Designing a minibinder against chymotrypsin inhibitor-2

A binder to this site on chymotrypsin inhibitor-2, a protease inhibitor from Pooideae grasses, had to satisfy several kinds of chemistry at once. An exposed loop offered backbone groups for hydrogen bonding, while hydrophobic side chains lay close to a cluster of arginines. The problem was to cover the nonpolar surface without leaving the neighbouring charges poorly paired.

Target sequence: MSSVKKKPEGGNTDAAHHHSQKTEWPELVGKSVEEARKVILQDKPEARIIVLPLGTIVTMEYRIDRVRLFVDRLNTIAQVPRVG

Starting minibinder, 93 residues: GYHVSDRQAKAMIRLIEKLYEELKRRGIDNVEVDFDPNSAFVSKEGVKEMRKILKAGKRNYRKYASYYDQEILLKLLEAAVERDQSLEIDYNQ

All structures and binding effects described here were computed, and none is an experimental finding.

In the starting model, the binder's Ser86 and Glu88 made backbone hydrogen bonds with the target's Ile57, and its Tyr2 did the same with the target's Met60. The binder's Phe41 rested on the target's Leu52 and Pro53, while its Asp6, Glu88 and Asp90 formed salt bridges with target arginines. Each mutant carried two swaps in the binder and was compared with the parent, the best design up to that point.

The first mutant combined R83K and L87A, and predicted binding was essentially unchanged. Lysine, like arginine before it, only grazed the target's Ile57. The binder's Leu87 had packed against Ile57, whereas alanine merely brushed it and Thr56. Meanwhile, the binder's Asp90 gained a backbone hydrogen bond to the target's Thr59. The starting design remained the parent.

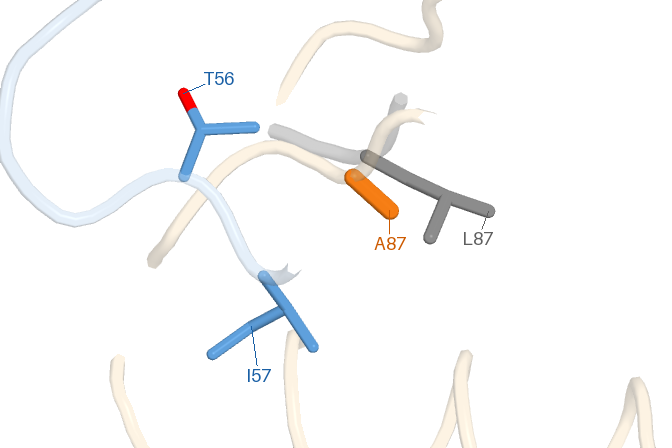
L87A beside the target's Thr56 and Ile57, with the old side chain in gray, the new one in orange and target residues in blue. Throughout, dashed lines are the polar contacts of just the one model drawn; some don't hold up in repeat predictions, and the text doesn't count them.

E88D with N92D was predicted to be harmless, but offered no gain and was not kept. The shorter Asp88 retained the packing on the target's Leu52 and the backbone bond to Ile57, while losing the salt bridge to Arg68. That bridge therefore seemed dispensable. The binder's Asp92 still lay against the target's Arg63, although near the like charge of its Asp65.

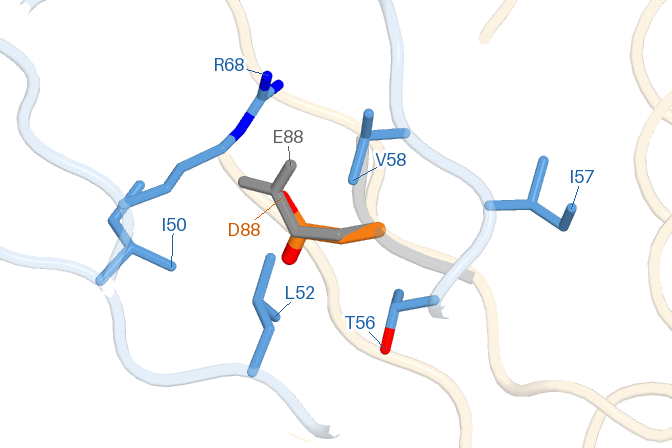
E88D with the target's Leu52, Ile57 and Arg68.

With A80L and D90Y, the modelled interface deteriorated severely. The binder's Ala80, in a helix, had packed on the target's Ile57, and its Asp90 had paired with the target's Arg48 and Arg66. The mutant could not be placed reliably, so its contacts were unknown. Crowding by leucine and loss of the negative charge were both plausible causes.

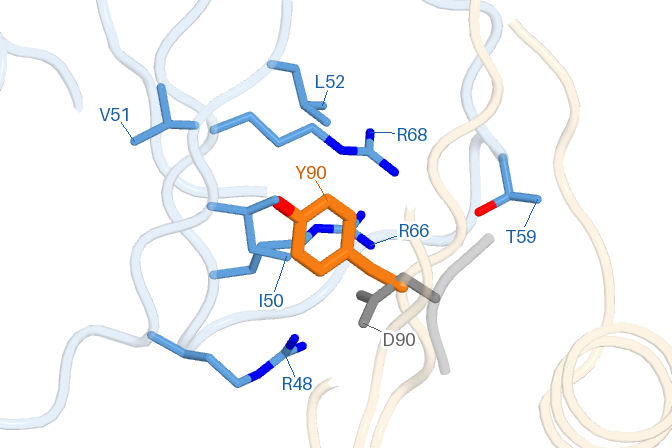
D90Y, overlaid on the parent's pose, near the target's Arg48, Arg66 and Arg68.

E88T and Y91D together reduced predicted binding and left the binding geometry uncertain. The binder's Tyr91 had only skimmed the target's Arg48 and Arg63. Threonine could not replace the bridge from Glu88 to the target's Arg68, but aspartate had lost that bridge without penalty. Threonine's branched shape or the swap at 91 was thus a likelier explanation.

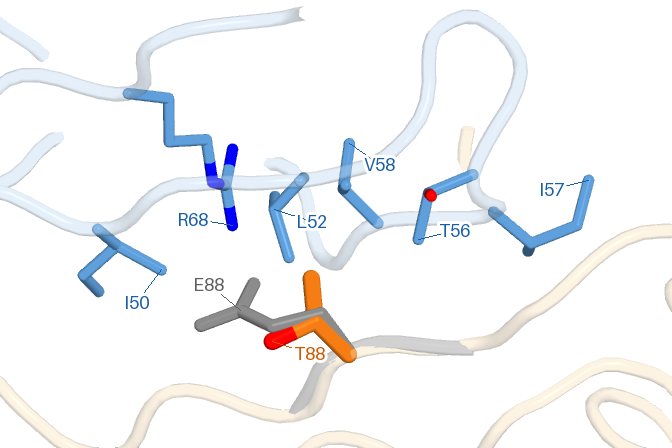
E88T, overlaid on the parent's pose, near the target's Leu52, Ile57 and Arg68.

The pairing of A80Q and S86V was predicted to be very harmful, and no dependable model of the complex emerged. Glutamine put a longer, polar side chain where alanine had met the target's Ile57. Valine removed the hydroxyl of the binder's Ser86, a loop residue that had hydrogen-bonded to the target's Thr56. Either might have disturbed the adjacent backbone pairing.

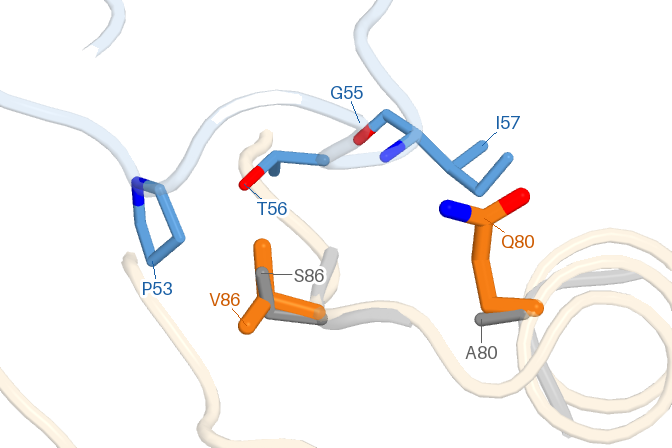
S86V and A80Q, overlaid on the parent's pose, with the target's Gly55, Thr56 and Ile57.

Q85K with D90V sharply reduced predicted binding, leaving the binder without a well-defined position. Its Gln85 had rested on the target's Gly55. Lysine added a positive charge there, while valine removed the partner of the target's Arg48 and Arg66. Both swaps made the binder more positive, which probably suited this arginine-rich site poorly.

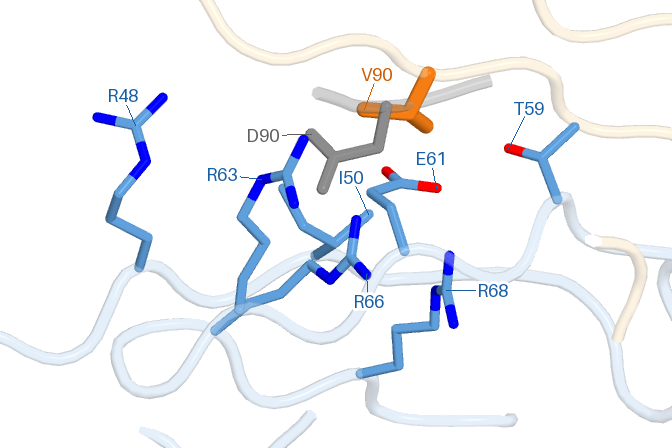
D90V among the target's Arg48, Arg63 and Arg66.

When F41W was combined with D90E, the modelled interface deteriorated. Tryptophan kept phenylalanine's contact with the target's Pro53 but lost Leu52. Glutamate preserved the salt bridges to the target's Arg48 and Arg66, but not the packing on Arg66 or the backbone bond to Arg63. The binder's Ile89 also left the target's Thr59. Retaining aromatic character and charge was apparently insufficient when both side chains grew.

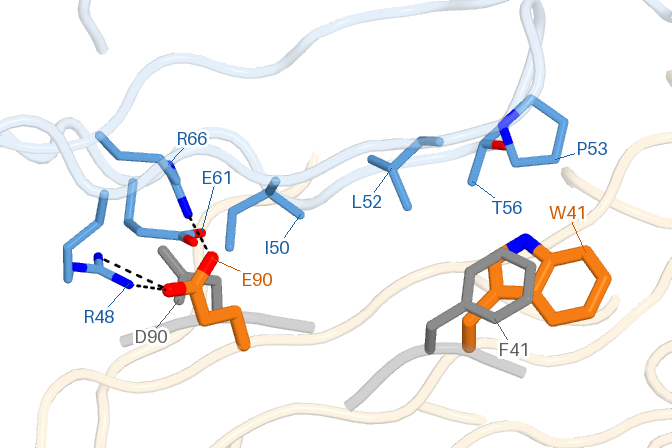
D90E and F41W with the target's Arg48, Arg66, Leu52 and Pro53.

The mutant carrying D6I and Q85S was predicted to bind less well. Isoleucine, in the binder's first helix, gave up the salt bridge to the target's Arg63 and found no lasting contact. Serine only brushed the target's Gly55, on which glutamine had packed, and the binder's Lys44 came near the like-charged target Arg73. New contacts from the binder's Arg83 to the target's Ile57, and from Asp90 to Thr59, evidently did not compensate.

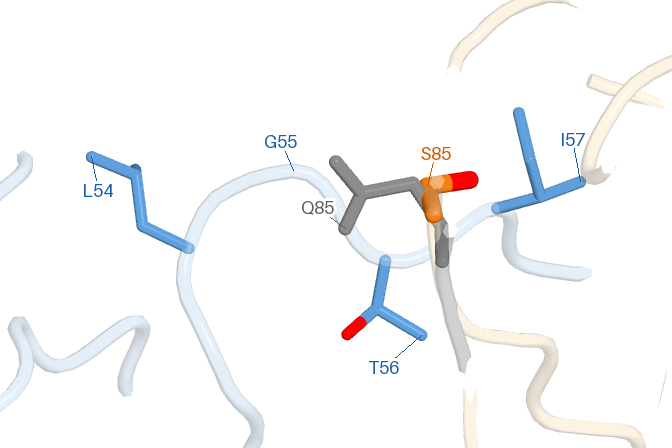
Q85S beside the target's Gly55 and Ile57.

L87F with D90M was predicted to be harmful, and the mutant's placement was doubtful. Phenylalanine added bulk where the binder's Leu87 had met the target's Ile57. Methionine, though flexible, could form no salt bridges with the target's Arg48 and Arg66. The two effects could not be separated.

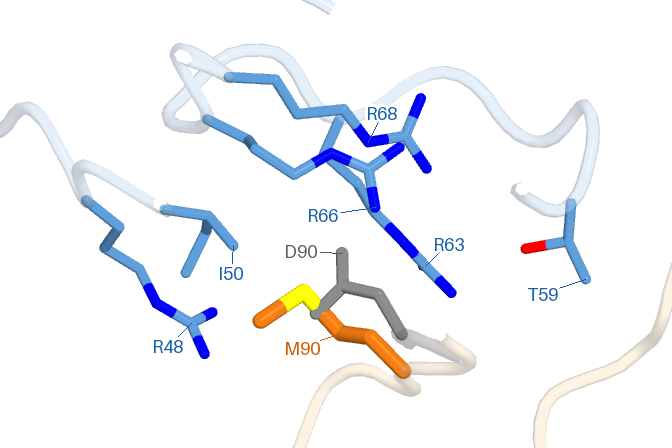
D90M near the target's Arg48, Arg63 and Arg66.

Predicted binding fell steeply when A80L was paired with S86Q. No trustworthy arrangement was found for the complex. Glutamine can hydrogen-bond, but may have been too long to reproduce serine's bond to the target's Thr56. This further loss with a larger residue at binder position 80 also suggested limited room against the target's Ile57.

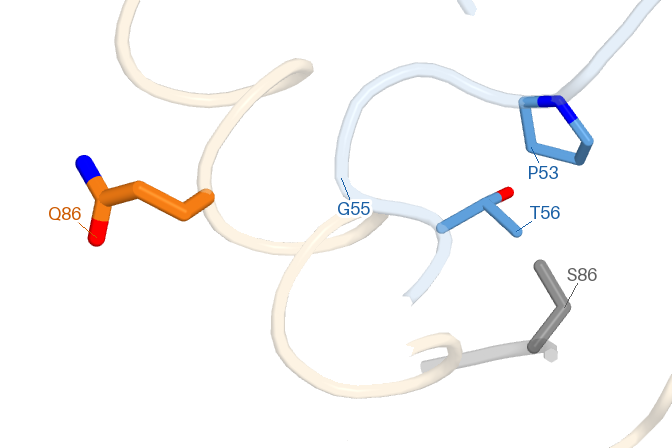
S86Q, overlaid on the parent's pose, near the target's Pro53, Gly55 and Thr56.

R83D and E88K, both charge reversals, were predicted to be strongly harmful together and gave no settled binding mode. The binder's Arg83 had made only marginal contact with the target's Ile57. Lys88, however, put a positive charge where glutamate had paired with the target's Arg68. Repulsion there could have cost more than simply losing the bridge.

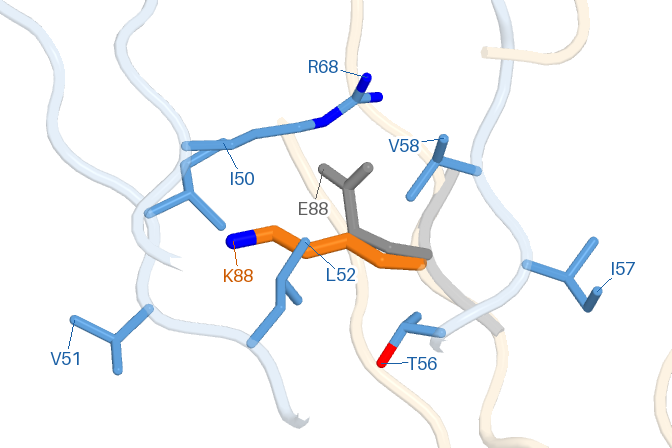
E88K, overlaid on the parent's pose, with the target's Leu52, Ile57 and Arg68.

With V4D and Q85L, the modelled interface deteriorated greatly, and its contacts could not be assigned. The binder's Val4 had packed on the target's Thr59, so aspartate introduced a charge at a packing site close to the target's Glu61. Leucine removed the polar amide beside the target's Gly55. Either mismatch might have been responsible.

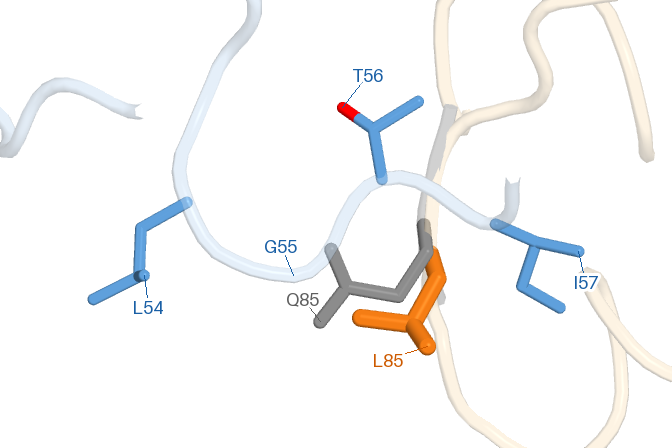
Q85L beside the target's Leu54, Gly55 and Thr56.

G1A with V4S left predicted binding about the same. Alanine packed on the target's Met60, which glycine had hardly reached, while serine made only glancing contact with the target's Thr59 and Glu61. The binder's Ile89 lost Thr59, and its Asp90 approached the like-charged Glu61. Gains and losses may have cancelled, and the starting design was still the parent.

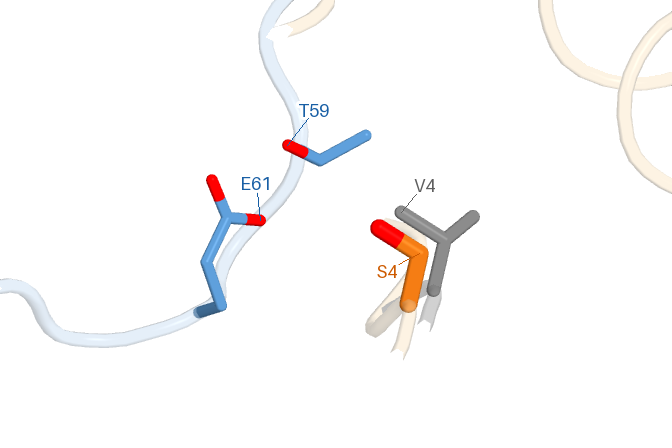
V4S with the target's Thr59 and Glu61.

Q85Y together with D90Q reduced predicted binding and produced no convincing pose. Tyrosine placed a large ring where the binder's Gln85 had touched the target's Gly55. Glutamine at 90 could still offer hydrogen bonds to the target's Arg48 and Arg66, but lacked charge. The result was consistent with a preference for aspartate, without isolating it.

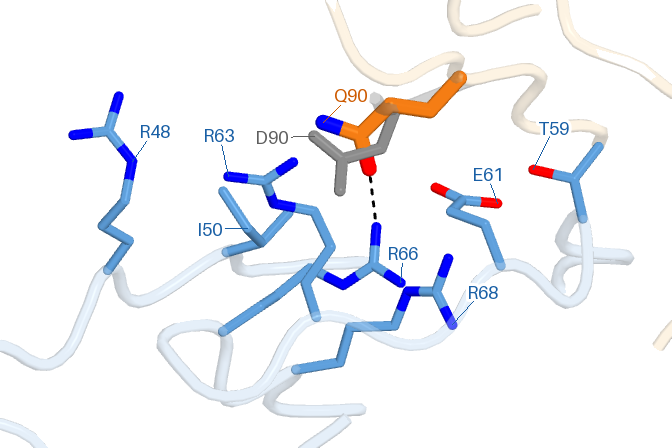
D90Q among the target's Arg48, Arg63 and Arg66.

V4L with E88Y was predicted to be helpful, and this mutant became the parent. Leucine maintained the packing on the target's Thr59. Tyrosine gave up the bridge to the target's Arg68, but covered Ile50 as well as Leu52 and kept the backbone bond to Ile57. Broader hydrophobic contact was a plausible benefit, although Leu4 may have contributed. Elsewhere, the binder's Asn92 traded packing on the target's Arg63 for a hydrogen bond to Arg48, its Ile89 left Thr59, and its Asp90 neared Glu61.

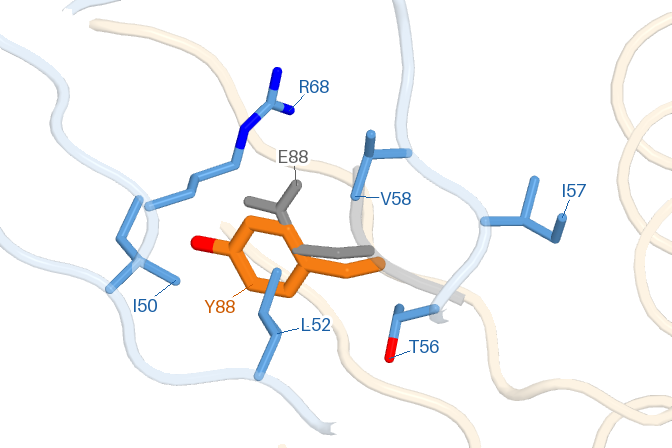
E88Y with the target's Ile50, Leu52, Ile57 and Arg68.

On this new parent, F41L and A80K greatly reduced predicted binding, and the binder's position became indeterminate. Leucine removed the ring that had covered the target's Leu52 and Pro53, while lysine brought length and charge against the target's Ile57. Every enlargement of the binder's Ala80 had now accompanied a large predicted loss, though always alongside another swap.

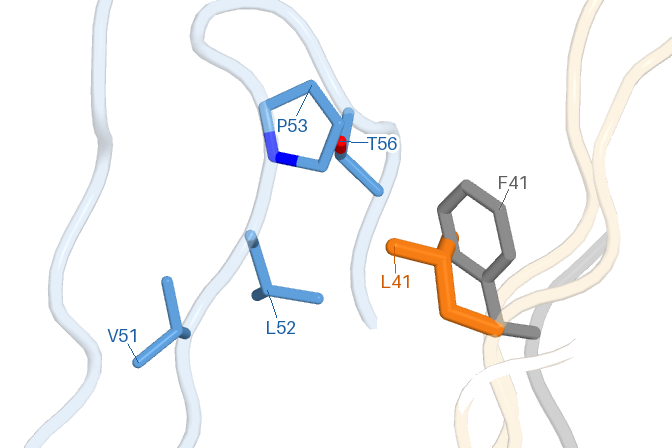
F41L near the target's Leu52 and Pro53.

With H3Y and N92P, the modelled interface improved, and both swaps were carried forward. Tyrosine packed on the target's Glu61, as histidine had. Proline surrendered asparagine's hydrogen bond to the target's Arg48 and packed on Arg63 instead. Its ring may have stiffened the binder's tail, but the contacts did not reveal which swap mattered more.

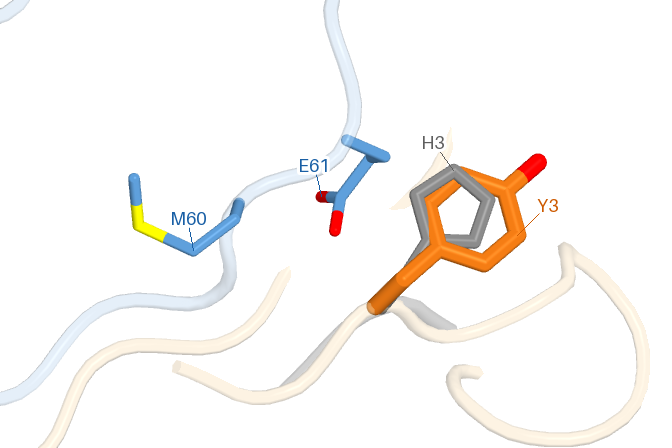
H3Y beside the target's Met60 and Glu61.

L15V and F35L improved predicted binding, giving a new parent. Neither position, one in a helix and the other in a strand, touched the target steadily before or after. Yet the binder's Leu4 gained a backbone hydrogen bond to the target's Glu61, and its Leu76 came to pack on Thr59. The smaller side chains may have let the binder's fold settle differently against the target loop.

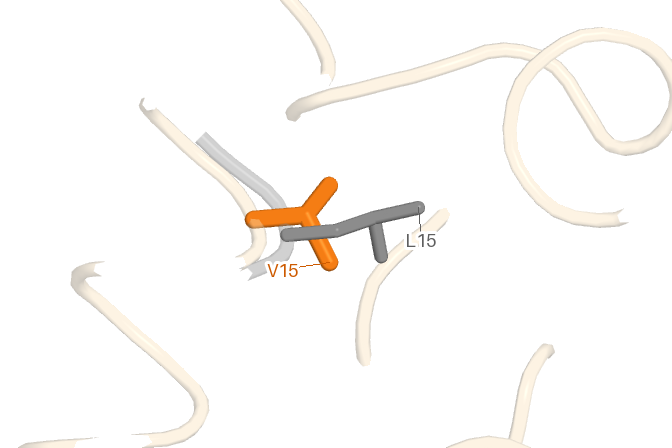
L15V, with no target residue close enough to be drawn.

L87A with P92D was predicted to be harmful, so the parent was retained. Alanine again made only slight contact with the target's Thr56 and Ile57. Aspartate still packed on the target's Arg63, but the binder's Leu76 lost Thr59. Both residues had been tolerated separately in earlier mutants, so the cost may have arisen from their combination, the altered parent or the loss of proline.

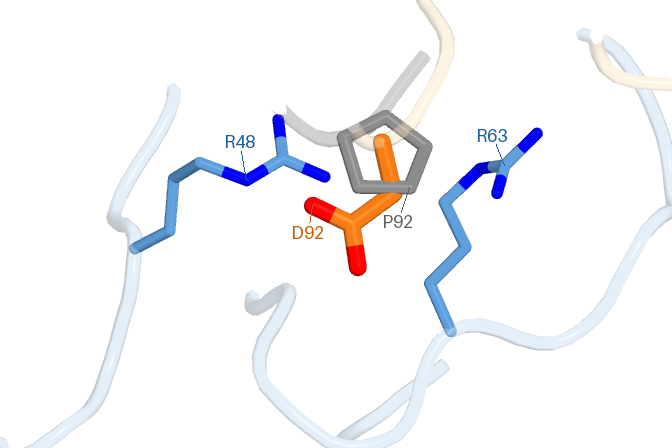
P92D with the target's Arg48 and Arg63.

The best design therefore carried H3Y, V4L, L15V, F35L, E88Y and N92P. Its predicted binding was greatly improved over the start, and its interface was modelled with confidence, with the binder's Tyr3 now resting on the target's Met60.

Final minibinder: GYYLSDRQAKAMIRVIEKLYEELKRRGIDNVEVDLDPNSAFVSKEGVKEMRKILKAGKRNYRKYASYYDQEILLKLLEAAVERDQSLYIDYPQ

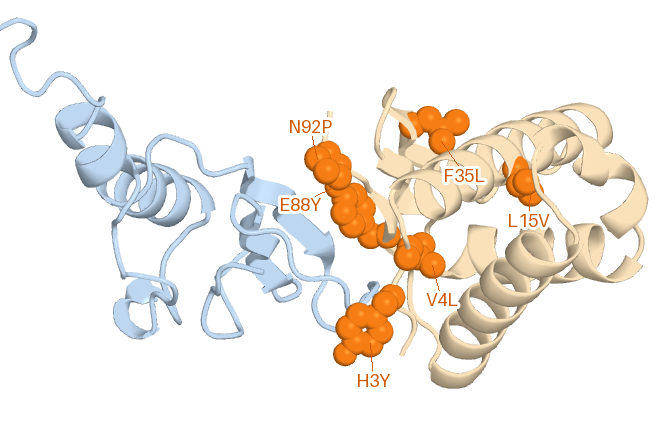
The whole final complex, with the target in pale blue, the binder in pale orange and side chains that differ from the start as orange spheres.

Overall, the predictions favored a binder that paired its backbone with the target's Ile57, Met60 and Glu61 and packed closely around that loop. The preferred binder side chains were tyrosine at 88 over the target's Ile50 and Leu52, phenylalanine at 41 over Leu52 and Pro53, leucines at 4 and 76 on Thr59, and a small alanine at 80 with leucine at 87 against Ile57. Tyr3, Pro92 and smaller residues at 15 and 35 accompanied further predicted gains. On the polar side, the models favored the binder's Ser86 beside the target's Thr56, Gln85 beside Gly55, Asp6 facing Arg63, and Asp90 facing Arg48 and Arg66, whereas a bridge to Arg68 appeared optional.

Because the swaps came in pairs, these preferences were inferences. With that caution, the predictions argued against bulk at binder positions 80 and 86, positive charge at 88, negative charge at 4, and replacement of Asp6, Phe41, Gln85 or Asp90.